# Mutating a minibinder against an EF-hand domain-containing protein

The target is EF-hand domain-containing family member C2-like isoform X2 from Sinocyclocheilus, possibly a single domain of it.

Target sequence: MDIQLFEHEIITLGRNYSSREQPEVDLGLVLAVAQDQLKKNNFENFTDMIRAFAHEDRDRSGHLSSKEAQIILKALRLPLSDDLLRALLEKFQDESEKIDYHAFLSGINWRENPAPAVPPDVTVKGL

Starting minibinder, 89 residues: SERALREIIREIRRLIREGSERAYRRIIRIIKRRLERLIRRGDDEGLERFARRINKVFREYNVKGRIEIKGEFVTLDMLVPKDASSSHQ

Modelled complex:
């Protein structure tokens, strides 16, 4: 009984790549795209993620620097494209470039806090 | 140019017919490079045309894949076959 195996390969690119003017990215859109990518990759390891952030947060401040957060997320192999992750972390940064990681992790948790779907601009023409 | 697009579509059709994991990963690289170029140039009409054209090819060949444009983001989601020999002992 041989079954052909498949894996999702998902690539997400930011349209404002030129960077001369950076339009404000809507938080609802960023969360919807991020959660959809995590869901399609069956990423459910939110418990390990909060434990890793909490372990690094020795002062129990609820915050980590953007660099610390990115190191942890790369080590845990969070399956988000680089442009998407950057846009997401920017939404949870304060003026000191610190990330409120409780808010961040709650926001991407598609199981506990599902984001509203955002219809695509292009894919349904000519059905 | 329109000639360049036709040649890309022809190559993607050839790779779909090959059907291997390696062929599908090359399809992904080709699409990613074109999307990055269109985005870098700010060619929104070309981006939408390319997405529609690729999605049409995926439907024609029953490939489970889709390019979606959602505001500031463009996403390619594609199911890639895995070599089955490593999964069955």
């Amino acid at each position: 009984m041989d079954i052909q195996l498949f894996e999702h390969e998902i690539i997400t690119l930011g349209r404002n790549y030129s960077s001369r003017e950076q339009p404000e990215v809507d938080l609802g859109l960023v969360l919807a795209v991020a959660q959809d990518q995590l869901k399609k990759n069956n990423f459910e390891n939110f418990t390990d993620m909060i434990r890793a952030f909490a372990h690094e947060d020795r002062d129990r401040s609820g915050h980590l620097s953007s660099k610390e957060a990115q190191i942890i997320l790369k080590a845990l192999r969070l399956p988000l494209s680089d442009d998407l992750l950057r846009a997401l972390l920017e939404k949870f940064q304060d003026e000191s470039e610190k990330i409120d990681y409780h808010a961040f992790l709650s926001g991407i948790n598609w199981r506990e806090n599902p984001a509203p779907a955002v219809p695509p601009d292009v894919t349904v023409k000519g059905l | 140019s329109e000639r360049a697009l036709r040649e890309i579509i022809r190559e993607i059709r050839r790779l779909i017919r090959e059907g291997s994991e390696r062929a599908y990963r090359r399809i992904i690289r080709i699409i990613k490079r074109r999307l990055e170029r269109l985005i870098r140039r700010g060619d929104d009409e070309g981006l939408e045309r390319f997405a529609r054209r690729i999605n049409k090819v995926f439907r024609e060949y029953n490939v489970k894949g889709r390019i979606e444009i959602k505001g500031e983001f463009v996403t390619l989601d594609m199911l890639v076959p895995k070599d089955a020999s490593s999964s069955h002992q």

All structures and binding outcomes described here come from computation, not from measurement.

The site centres on a target strand running from F6 to G14. The binder's second strand, residues 73 to 81, pairs with it through backbone hydrogen bonds, while the binder's second helix covers target E9, I11 and L13. The hairpin turn between the binder's strands meets target R15, and its first strand lies near target P120 and D121.

Each candidate is made from the best design so far and compared with it. Mutations carry forward only when the prediction improves.

## The binder's hairpin and tail

The first candidate, N55A/E72Y, has much lower predicted affinity. Binder N55, in the third helix, has no lasting target contact, while E72, in the turn, shares a backbone hydrogen bond with target R15. The mutant cannot be placed reliably on the target, and either mutation, or the pair, could be responsible.

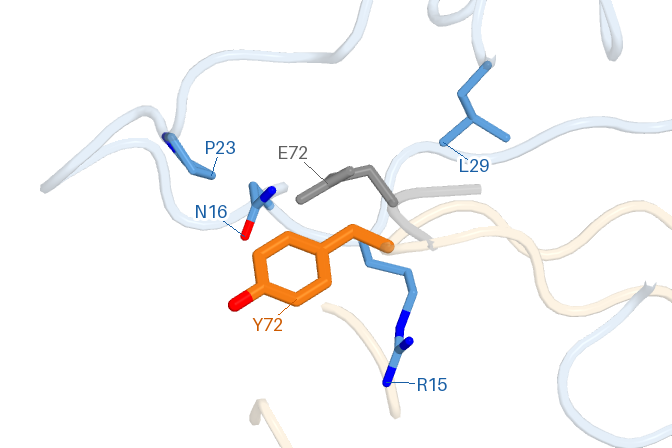
E72Y overlaid on the earlier pose near target R15, N16, P23 and L29, with the old side chain gray, the new one orange and target residues blue. In every panel, a dashed line is a polar contact in that particular model; the text goes by what most predictions agree on, which may be fewer bonds.

K70I leaves predicted binding about the same. In the binder's first strand, lysine rests against target V33 and P120, whereas isoleucine touches L29, V33 and V118. One set of nonpolar contacts seems to substitute for another, and K70 stays.

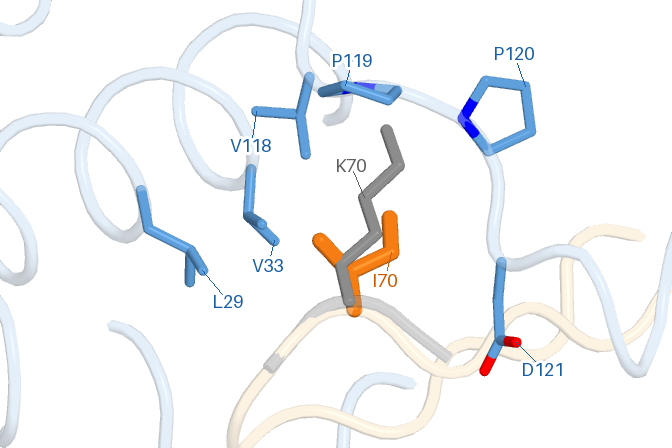
K70I among target L29, V33, V118 and P120.

With S87H, predicted affinity is essentially unchanged. Neither serine nor histidine at this position in the binder's tail keeps in contact with the target, so there is probably little to gain or lose.

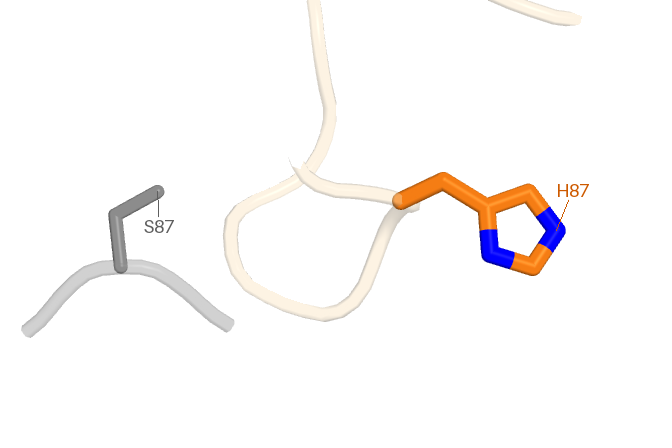
S87H, with the old binder overlaid on the new pose and no target residue near enough to draw.

Predicted binding is weaker with V80H. Binder V80 pairs its backbone with target E7, and the mutant's placement is uncertain. Histidine has the same backbone groups, so the loss may reflect valine's stronger preference for a strand conformation.

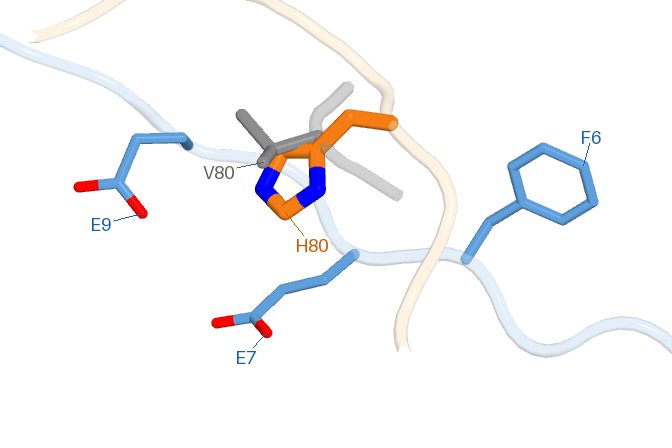
V80H beside target F6, E7 and E9.

E72D lowers predicted affinity. The backbone bond from the binder's turn to target R15 can no longer be assigned with confidence. Aspartate keeps the charge, which suggests that side-chain length or backbone preference matters here.

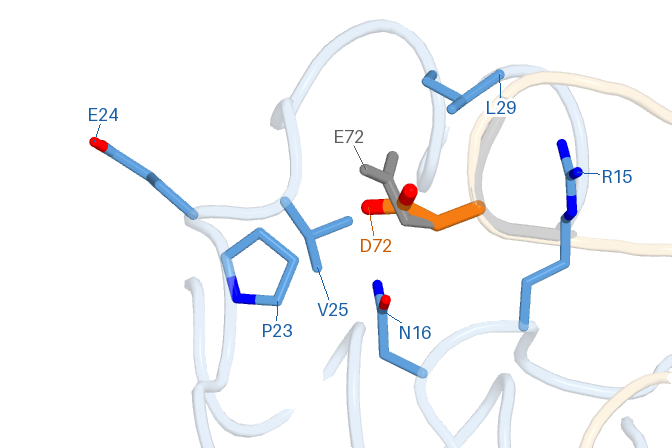
E72D overlaid on the earlier pose near target R15, N16, P23 and V25.

The modelled interface deteriorates with F73Y. Binder F73 starts the second strand and nestles among target T12, G14, L29, V30, L84 and A87. Tyrosine yields no dependable arrangement, perhaps because its hydroxyl is costly to bury in this largely nonpolar pocket.

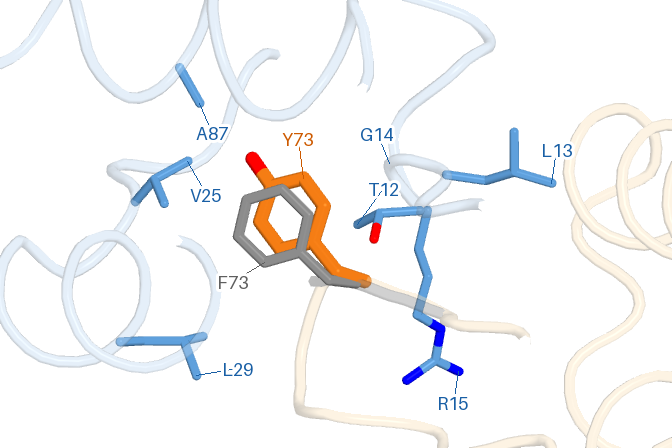
F73Y overlaid on the earlier pose among target T12, G14, L29 and A87.

A84I makes no appreciable difference to predicted binding. Alanine in the binder's tail has no persistent partner on the target, and the larger isoleucine finds none either.

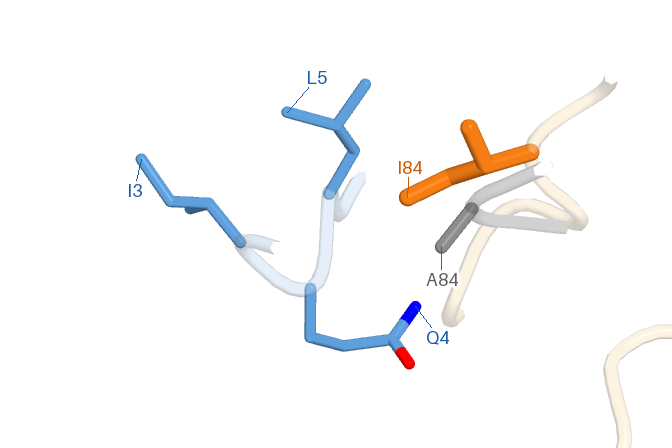
A84I near target I3, Q4 and L5.

## Along the binder's strands

K70F/P81Y gives weaker predicted binding. Binder K70 originally lies against target V33 and P120, and binder P81, at the end of the second strand, against target F6. With both aromatic rings added, the binding geometry is unresolved. Crowding or the loss of proline's rigidity could contribute, but the mutations cannot be separated.

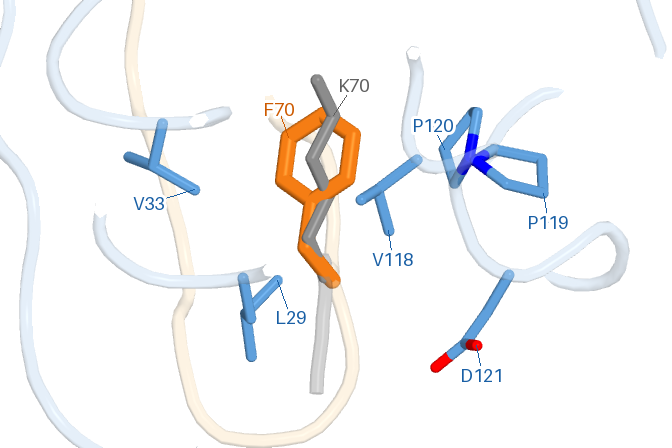
K70F among target L29, V33, V118 and P120.

Predicted affinity is lower for V80L. The binder's backbone pairing with target E7 becomes uncertain, along with its overall position. Leucine is nonpolar but, like histidine, lacks valine's branch next to the backbone, consistent with a need for a strand-favoring shape.

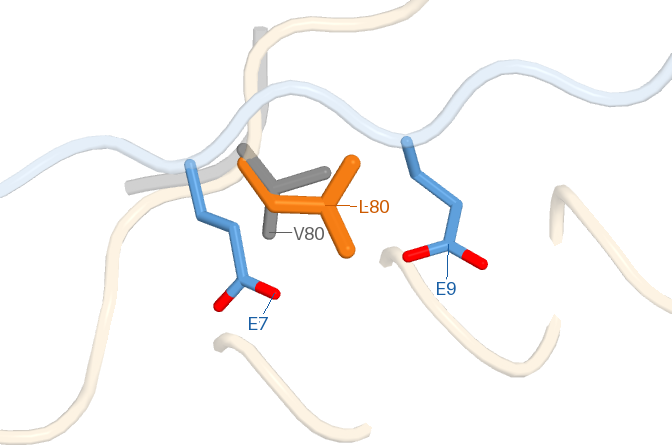
V80L beside target E7 and E9.

With D77S, the modelled interface deteriorates. Binder D77, midway along the paired strand, hydrogen-bonds to target H8, touches I10 and forms a salt bridge with K40. The mutant's contacts cannot be read reliably, but a short, neutral serine cannot keep that salt bridge, a plausible cause.

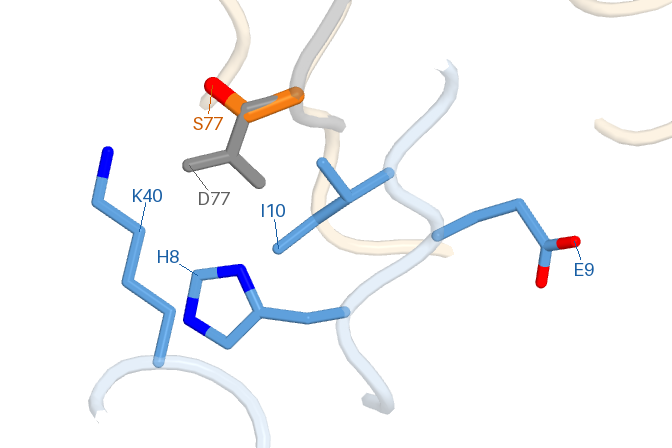
D77S overlaid on the earlier pose near target H8, I10 and K40.

F73V weakens predicted binding. The binder loses the ring that reaches target L29, V30 and L84, and no well-defined complex emerges. Valine probably underfills the pocket. Taken with the tyrosine result, this suggests that both size and nonpolar character count.

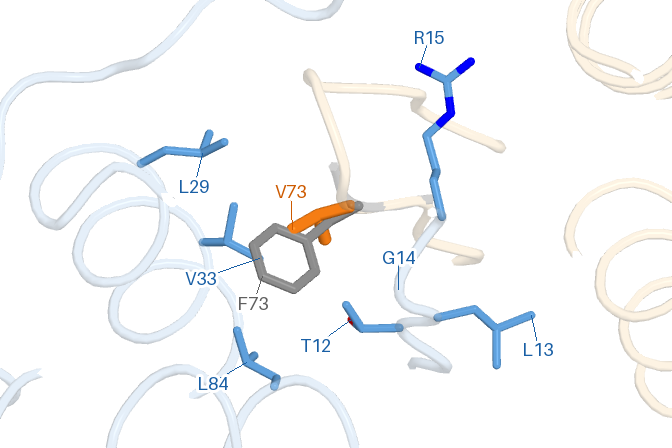
F73V overlaid on the earlier pose among target T12, L29, V33 and L84.

The candidate F73Y/L76F has lower predicted affinity. It alters both the binder's pocket residue and L76, whose backbone pairs with target I11, and its docking is ambiguous. F73Y is unfavorable alone, so the effect of L76F remains unknown.

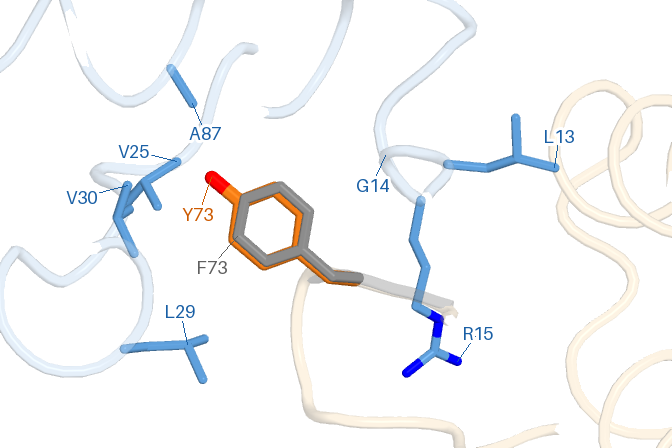
F73Y overlaid on the earlier pose near target G14, L29, V30 and A87.

## The binder's helices and hairpin turn

Predicted binding weakens with I28F/R52A. Binder I28, in the second helix, leans on target E9 and I11, while binder R52, in the third, has no stable target contact in the starting design. The mutant has no clear placement. Phenylalanine might crowd the target strand, though removing the arginine could also matter.

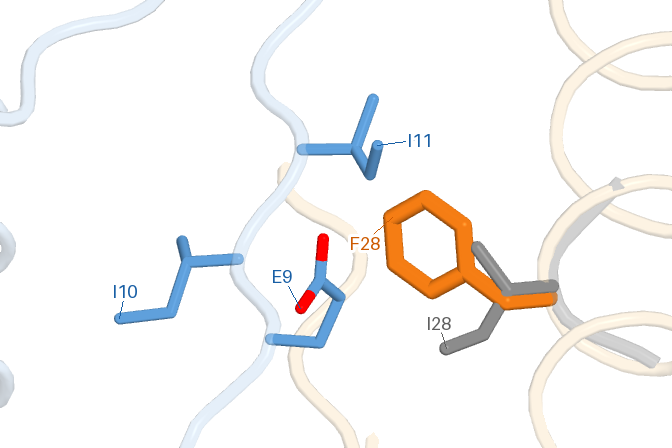
I28F overlaid on the earlier pose beside target E9, I10 and I11.

With E72P, predicted affinity is higher. Proline keeps the backbone bond to target R15 and adds packing against target Y17 and V25. Its ring may both steady the binder's turn and supply nonpolar surface, which neither glutamate nor aspartate does well. Elsewhere, binder R52 now hydrogen-bonds to the backbone of target T123, and binder R52 and I69 both touch target V124. This candidate replaces the starting sequence as the best design so far.

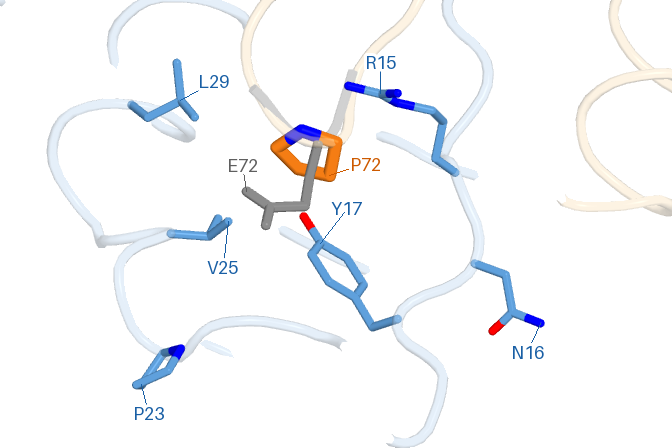
E72P among target R15, N16, Y17 and V25.

D44S, added to the proline design, makes predicted binding much weaker. Binder D44, in the third helix, forms a salt bridge with target R15, and with serine there the binder has no trustworthy position. The negative charge likely helps secure an arginine that the binder's turn also holds.

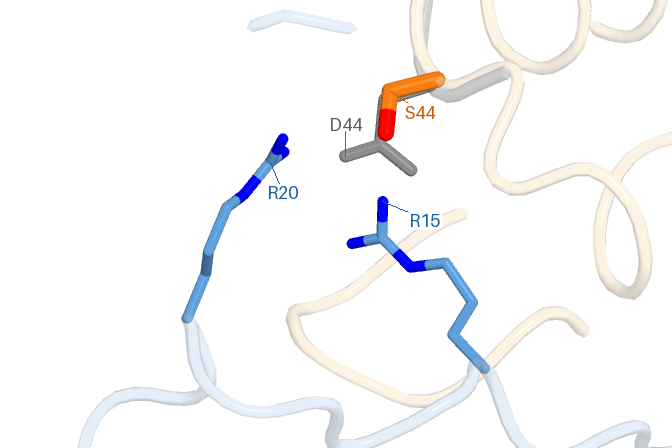
D44S overlaid on the earlier pose near target R15 and R20.

## The paired strand and its flanks

The modelled interface deteriorates sharply with F73Y/L76V. In the best design so far, binder F73 sits among target T12, V30, V33, L84 and A87, and binder L76 pairs with target I11. None of this is resolved in the mutant. A buried hydroxyl may again be costly, but valine's share is not isolated.

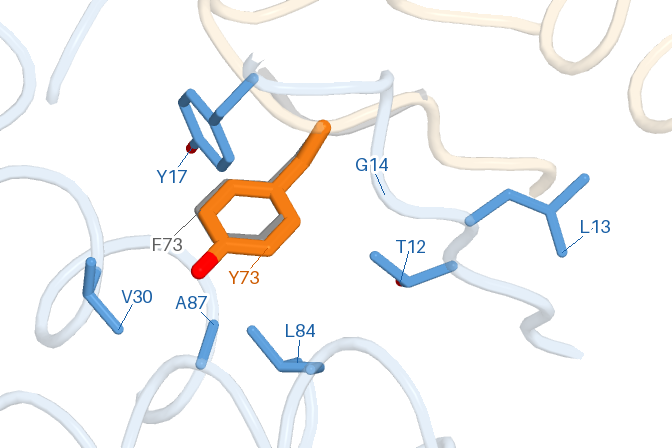
F73Y overlaid on the earlier pose among target T12, V30, L84 and A87.

For K32W/V80W, predicted affinity is far lower. Binder K32, in the second helix, lies across target I11, and binder V80 now touches target E9 as well as pairing with E7. The mutant finds no convincing fit. Tryptophan may be too bulky at either site, and a cost at position 80 would agree with the earlier replacements of valine.

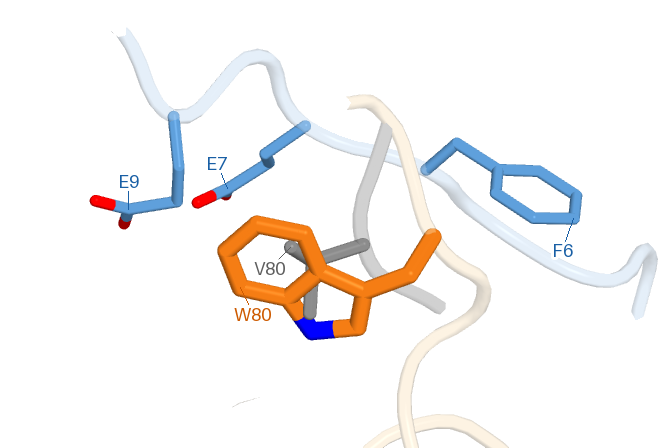
V80W overlaid on the earlier pose beside target F6, E7 and E9.

P72Y/L79I makes predicted binding much stronger. Binder Y72 retains the backbone bond to target R15 and the contact with V25. It gives up proline's contact with target Y17, but spreads over G14, R15, N16 and P23 and hydrogen-bonds to N16. Binder I79 touches target F6 and H8 as leucine did, though its branching may suit the strand better. Elsewhere, binder D44 gains a hydrogen bond to target Y17 and a salt bridge with target R20, which also bonds to the backbone of binder G42.

Both mutations are kept. The new contacts make tyrosine a tempting explanation, but neither mutation is tested alone. Y72 also appears in the much poorer first candidate, so its partner mutation evidently matters, in a way the contacts do not explain.

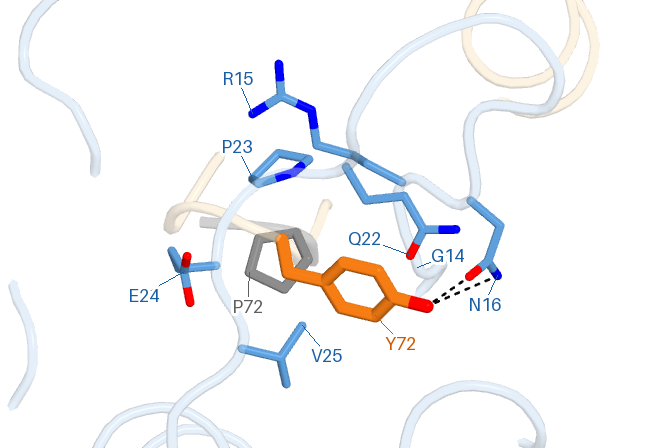
P72Y among target G14, R15, N16, P23 and V25.

## The interface as a whole

The best design overall differs from the start by E72Y/L79I. Its predicted affinity is much higher, and its interface is modelled with confidence.

Final sequence: SERALREIIREIRRLIREGSERAYRRIIRIIKRRLERLIRRGDDEGLERFARRINKVFREYNVKGRIEIKGYFVTLDMIVPKDASSSHQ

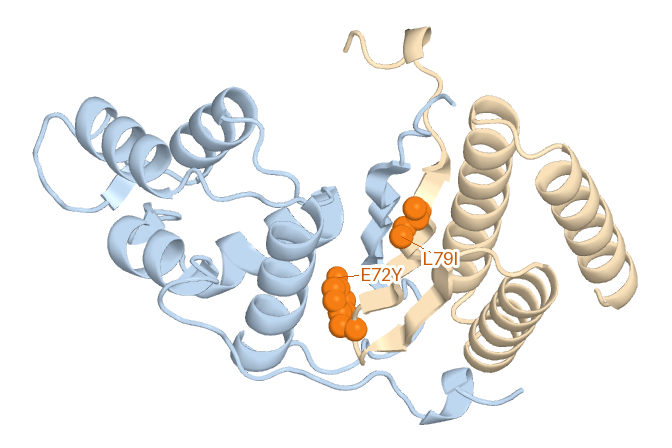
The final complex, with the target pale blue, the binder pale orange and the side chains changed by E72Y/L79I as orange spheres.

The predictions favor a binder that pairs with the target's strand and supports that pairing with well-fitted side chains. On the binder's strand, they prefer phenylalanine at 73 for the nonpolar pocket, aspartate at 77 for target H8 and K40, and valine at 80. In the third helix they prefer aspartate at 44, facing target R15 and R20. At binder position 72, they favor a ring that packs against the target loop while preserving the backbone bond to R15: proline helps, and tyrosine combined with I79, with N55 retained, does best.

The predictions argue against a hydroxyl or a small side chain at binder position 73, serine at 44 or 77, aspartate at 72, and histidine or leucine at 80. Aromatic replacements at 28, 32, 70, 76, 80 and 81 appear only in unfavorable pairs, so they warrant caution without being individually to blame. K70I and the tail mutations A84I and S87H offer no predicted gain.